Shaping a minibinder against a Zobellella Hpt domain

The surface that our binder covered was a stretch of helices on an Hpt domain-containing protein from Zobellella. Leucines, valines and a tyrosine formed a greasy patch, with charged and polar side chains around it. Every structure and binding outcome here came from a computational prediction, and none was measured in an experiment.

The target sequence was: MTDWHNLQSRLPLLDRSRLAHLRQDLGVEVVKGLLTLFIEDIRQQRQEVAQAFADRDYVRLSHSCHSLKSVCGSYGVLRCQFLSEKLEAAGRREDSERVSAMTPVLLQGLEALLEEMANEVGGG

The starting binder, 73 residues long, was: MREKARRIAKRFRRLFRAVVENRDNLPEDEFKGILRFMHRQFKRYYEYFRENGYTELARELERMLEEIEELLQ

Structure prediction before any mutation:
Amino acid sequence: MTDWHNLQSRLPLLDRSRLAHLRQDLGVEVVKGLLTLFIEDIRQQRQEVAQAFADRDYVRLSHSCHSLKSVCGSYGVLRCQFLSEKLEAAGRREDSERVSAMTPVLLQGLEALLEEMANEVGGG
Amino acid sequence: MREKARRIAKRFRRLFRAVVENRDNLPEDEFKGILRFMHRQFKRYYEYFRENGYTELARELERMLEEIEELLQ
Repeated sequence: MTDWHNLQSRLPLLDRSRLAHLRQDLGVEVVKGLLTLFIEDIRQQRQEVAQAFADRDYVRLSHSCHSLKSVCGSYGVLRCQFLSEKLEAAGRREDSERVSAMTPVLLQGLEALLEEMANEVGGG
Repeated sequence: MREKARRIAKRFRRLFRAVVENRDNLPEDEFKGILRFMHRQFKRYYEYFRENGYTELARELERMLEEIEELLQ
């Protein structure tokens, strides 16, 4: 078993303490708006990663992972940030074995993140 | 479709204004991080609006993008 898979599984999907601080600092309605945009961005980038993977387009894959790493880092979304970073590097090296192993795990992580974020927006 | 686009642009303006109005409540790194995130999203919708003939709404987004860029300097 690889170190990256074990490490990602121990990282949080969503930092709820961070969200609580943002709500305190910006107000509930502003944070709801930011989360809505975040959800839309993550959904779009997840589709881009899946398509680039299906097309074996490692340049496109790396670009989408770079964008995901950035947006996840801005919100303290550590698991998906970590996975995006590792997959970006694998894509840049054209490491097809790592790309094939990591991509499904990132896509699953992003889907889980989207579900948790939707609960945060709906739960208010 | 035009009504949905109008709602999106209005939401973006409200959100951007609220973030700027609350900048004193945020560490500078977090404020700029949010601005960079908003810039990416607003630019994506700007391109979509422009490509689909929503010229007036695209201009609204362009002005917000310029404001964000100025704040990030």

At the outset, the binder's first helix laid F12, L15 and A18 against the target's V30, G33, L34 and L37. Its second helix brought I34, F37 and M38 to the same patch. Each mutant was made from, and compared with, the best design so far, which I'll call the incumbent.

We began with M38->R and F42->I, in the binder's second helix. According to the prediction, this mutant bound far worse than the incumbent. M38 had rested on target L34 and F42 had grazed target L37, but the mutant could not be placed reliably. A charge among leucines was a plausible cause, though neither mutation was tried alone.

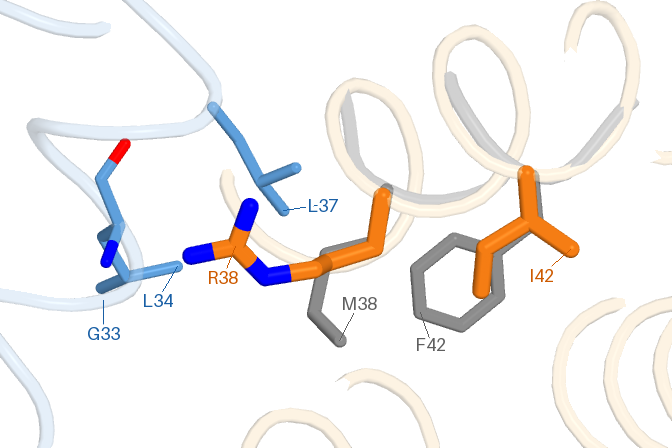
M38->R and F42->I are overlaid on the earlier pose near target G33, L34 and L37, with old side chains gray, new ones orange and target residues blue. Each close-up shows one of several predicted models, with close polar atoms joined by dashes; the text goes by what most predictions agree on, which may be fewer bonds.

In terms of predicted binding, R11->A with L26->F was a step backward. R11, in the first helix, had no steady partner, while the binder's loop residue L26 had touched the target's own L26. No dependable pose emerged to show which change mattered.

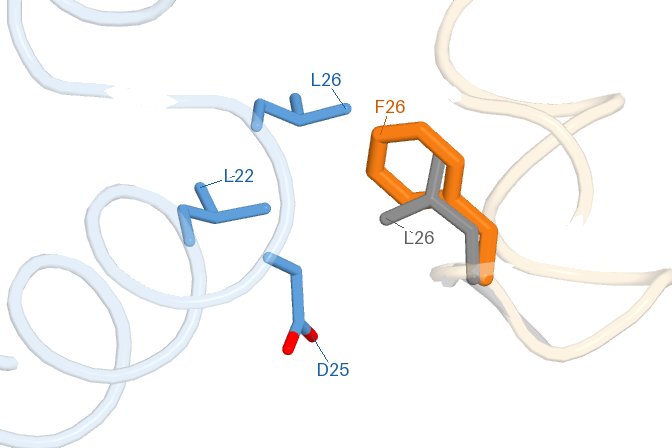
L26->F is overlaid on the earlier pose beside target L22, D25 and L26.

Scoring F12->Q with A18->V, both in the first helix, suggested poorer predicted binding. F12 had covered target L37 and A18 had met target V30, and the new arrangement was uncertain. Either the lost ring or crowding by valine could have been responsible.

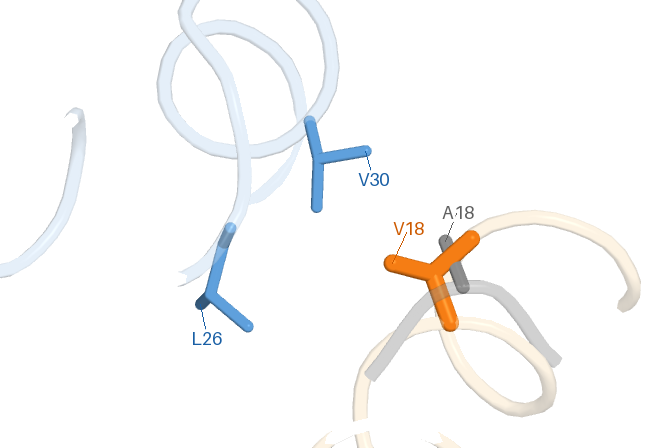
A18->V is shown with target L26 and V30.

According to the prediction, L26->R alone bound worse than the incumbent. The binder's loop had offered a leucine to target L26, and with arginine the model found no convincing placement. That spot presumably preferred an uncharged, leucine-sized partner.

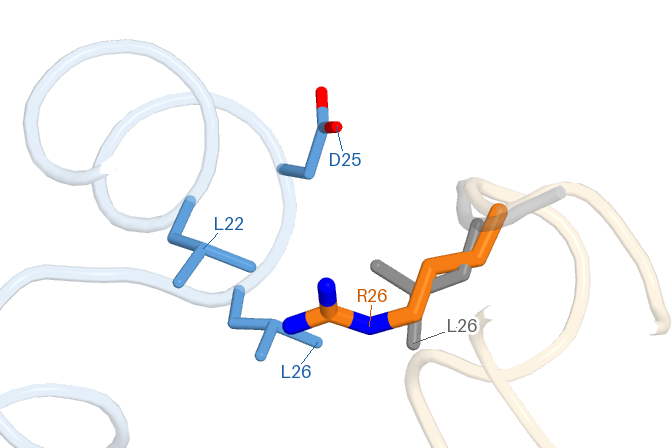
L26->R is overlaid on the earlier pose near target L22, D25 and L26.

In terms of modelled binding, F37->Q in the second helix was a large improvement, and it became the incumbent. Phenylalanine had pressed against target L37, F38, V71 and Y75. Glutamine still reached target L37, V71 and Y75, and added hydrogen bonds to Y75 and the backbone of target L34. Those bonds may have helped, but so may simply removing a bulky ring.

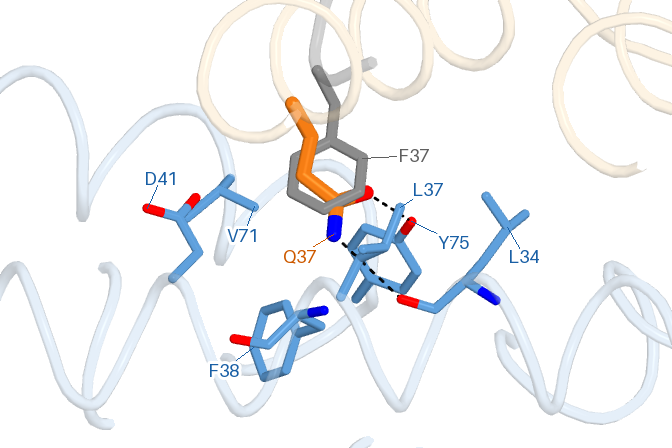
F37->Q is shown among target L34, L37, F38, V71 and Y75.

Scoring I34->V, on the same helix, suggested much poorer predicted binding. Both side chains touched target L34. Elsewhere, binder N25 lost its hydrogen bond to the backbone of target D25, while binder R40 gained one to target S67. Perhaps losing a single carbon loosened the fit enough to shift the binder.

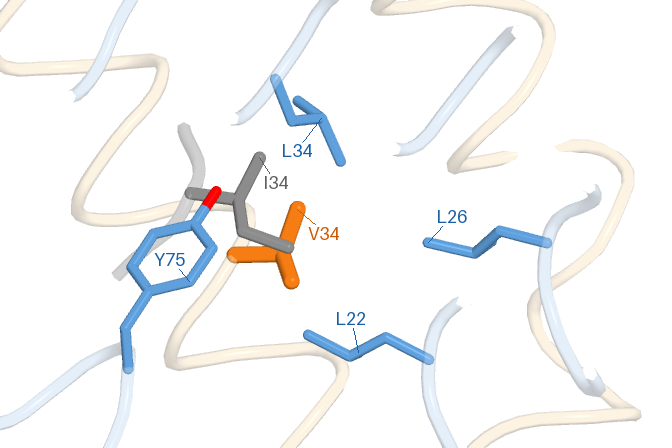
I34->V is shown with target L22, L26, L34 and Y75.

The mutant carrying R14->K and Q41->V was predicted to bind better, and it took over as incumbent. Position 14, in the first helix, had no lasting contact either way. Position 41, in the second, lay against target L37 and D41 before and after. Meanwhile binder M38 moved from target L34 to L37, which binder L15 and Q37 stopped touching. Valine may have suited that leucine better than glutamine did, but the gain belonged to the pair.

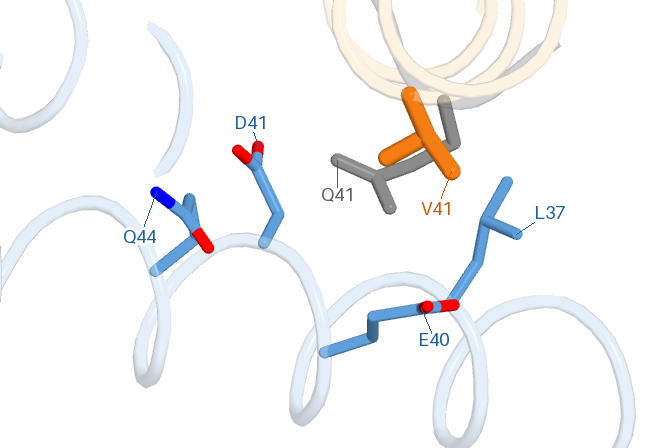
Q41->V is shown beside target L37, E40, D41 and Q44.

For computed binding, L15->V with E66->A was a setback. Valine kept leucine's contacts with target G33 and L34, although binder M38 came away from target L37. Position 66, in the third helix, engaged the target in neither form. The shorter side chain at 15 may have filled its space less well.

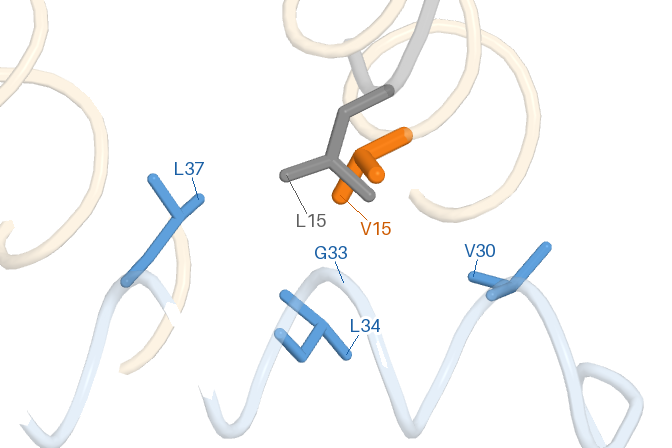
L15->V is shown against target V30, G33, L34 and L37.

Scoring E30->D suggested essentially unchanged predicted binding, so the incumbent stayed. Either acid at this second-helix position formed a salt bridge with target R18, which apparently tolerated the difference in reach.

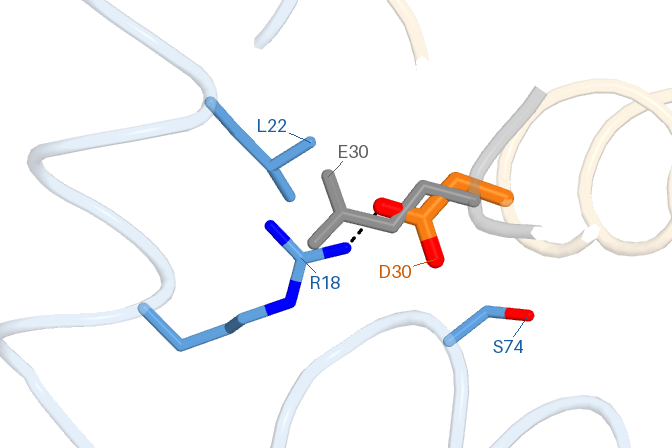
E30->D is shown near target R18, L22 and S74.

According to the model, L15->V with L65->M bound worse than the incumbent. Position 15 again retained target G33 and L34, and position 65, in the third helix, had no regular contact before or after. Two losses sharing L15->V cast suspicion on valine, although the contacts did not explain this one.

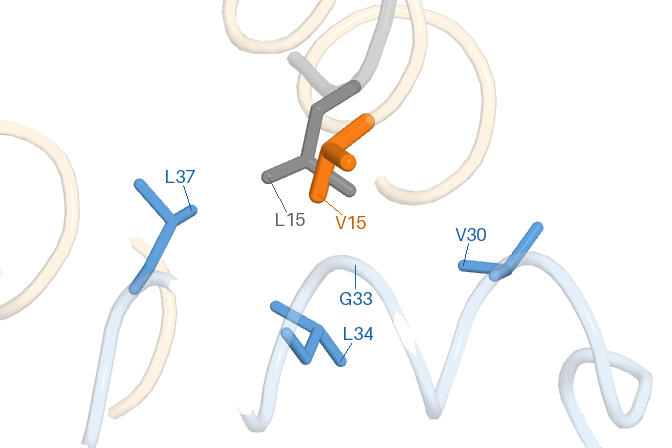
L15->V is shown facing target V30, G33, L34 and L37.

In terms of predicted binding, V19->F with Q37->G was an improvement, and both mutations were carried forward. In the first helix, V19 had touched target L34, and phenylalanine extended to target L26 as well. Glycine gave up glutamine's packing against target F38, V71 and Y75 and its hydrogen bond to Y75, and now only brushed target D41. Binder L15 regained target L37, while binder A18 left target V30. The glutamine's hydrogen bond was evidently dispensable in this pair, perhaps because more bulk at 19 and less at 37 let the helices settle better.

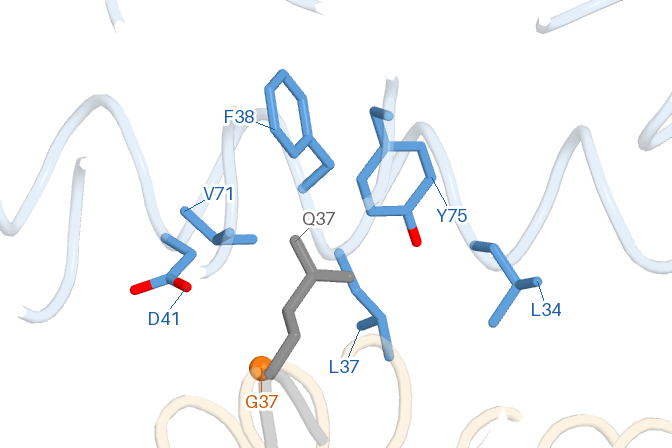
Q37->G is shown among target L34, L37, F38, D41, V71 and Y75.

Scoring R40->M with V41->I, both in the second helix, pointed to weaker predicted binding. R40 had lain against target S67 and formed a salt bridge with target D41, whereas methionine met target V71. Isoleucine kept valine's partners, target L37 and D41. Binder R44 took up a bridge to D41 and binder L26 reached target D25, but binder L15, I34 and M38 lost target V30, Y75 and L37, respectively. The substitute bridge seemingly could not make up for the disturbed packing.

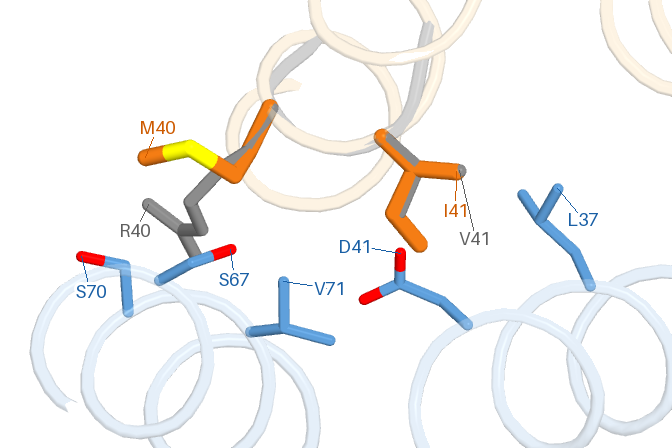
R40->M and V41->I are shown near target L37, D41, S67 and V71, with the old binder overlaid on the new pose.

The L15->F mutant was predicted to bind worse than the incumbent. Leucine had spanned target V30, G33, L34 and L37, and the ring exchanged V30 and L34 for target T36. Binder N22 also lost target L26, while binder V41 gained target E40. Taken with the valine mutants, this suggested a site shaped for leucine.

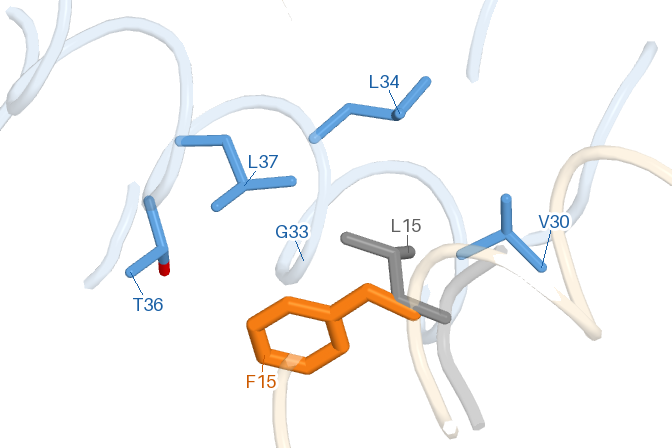
L15->F is shown with target V30, G33, L34, T36 and L37.

In terms of expected binding, N25->K with E30->D was neither a gain nor a loss, and it was not kept. At the end of the first helix, lysine preserved asparagine's hydrogen bond to the backbone of target D25, though not its packing there. Aspartate formed a salt bridge with target R18, which glutamate only skimmed in this incumbent.

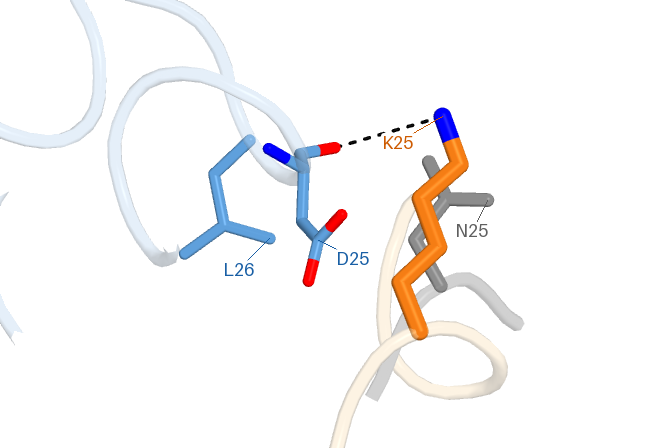
N25->K is shown beside target D25 and L26.

Scoring E30->D alone on this incumbent also suggested about the same predicted binding, so glutamate stayed. A glancing contact with target R18 again became a salt bridge, possibly one too exposed to water to be worth much.

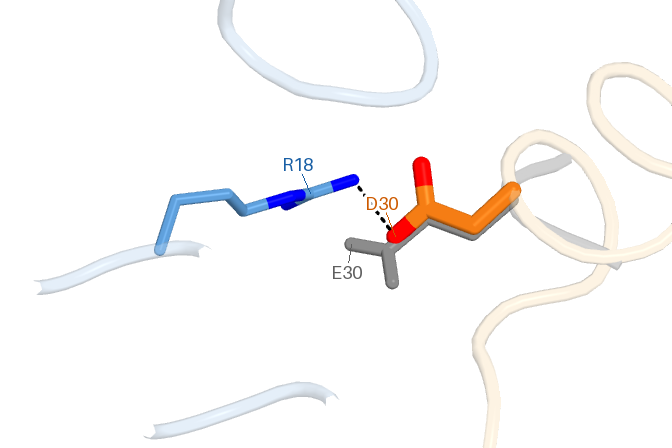
E30->D is shown with target R18.

According to the prediction, L26->M with I34->N bound far worse. Binder L26 had met target L26, and binder I34 had leaned on target L34 and Y75, but the mutant had no trustworthy pose. A polar amide was probably a poor match for that greasy site, although the loop mutation may have contributed.

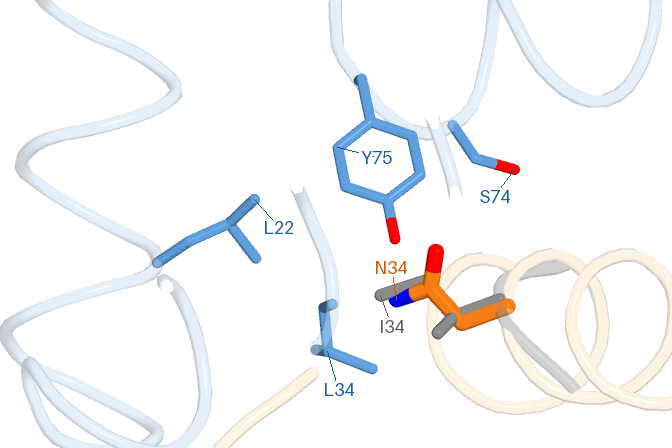
I34->N is overlaid on the earlier pose near target L22, L34, S74 and Y75.

In terms of modelled binding, M38->H with V41->I was a large step backward. Histidine kept methionine's contact with target L37 and added target L34 and Y75, hydrogen bonding to the tyrosine. Position 41 held on to target D41 but traded target L37 for V71. Binder L26, I34 and R40 picked up target D25, L22 and S70, respectively, yet R40 lost its bridge to target D41 and binder Y45 its packing on target E40. The new contacts may have come at the price of a poorer overall fit.

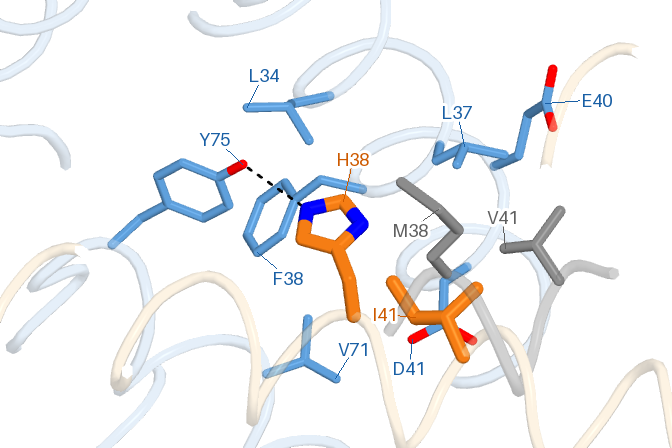
M38->H and V41->I are shown among target L34, L37, E40, D41, V71 and Y75.

The best design overall therefore carried R14->K, V19->F, F37->G (by way of glutamine) and Q41->V. It had a confidently modelled interface and was predicted to bind far better than the start.

Its sequence was: MREKARRIAKRFRKLFRAFVENRDNLPEDEFKGILRGMHRVFKRYYEYFRENGYTELARELERMLEEIEELLQ

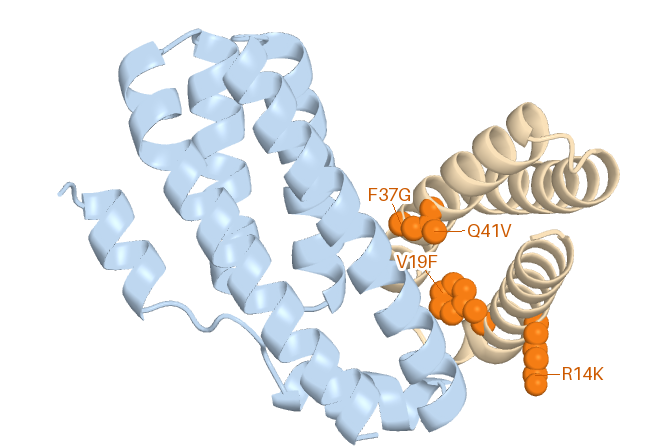
The whole final complex is shown with the target pale blue, the binder pale orange and the side chains that differ from the start as orange spheres.

So what did this target want? The predictions favored a closely fitted hydrophobic face over target L26, V30, L34 and L37, supplied by binder F12, L15, F19, L26, I34, M38, V41 and F42. Single mutations supported leucine at 15 and 26 and isoleucine at 34, while the evidence for F19, M38 and V41 came from pairs. Binder position 37 did better with something smaller than phenylalanine, either glutamine or, alongside F19, glycine.

Around that face, the favored design paired binder R40 with target D41, binder R11 and Y45 with target E40, and binder N25 with the backbone of target D25, while either acid served at binder position 30. The predictions argued against resizing binder L15, shortening I34 or putting arginine at 26, and, less directly, against polar side chains at 12, 34 and 38 or isoleucine at 41.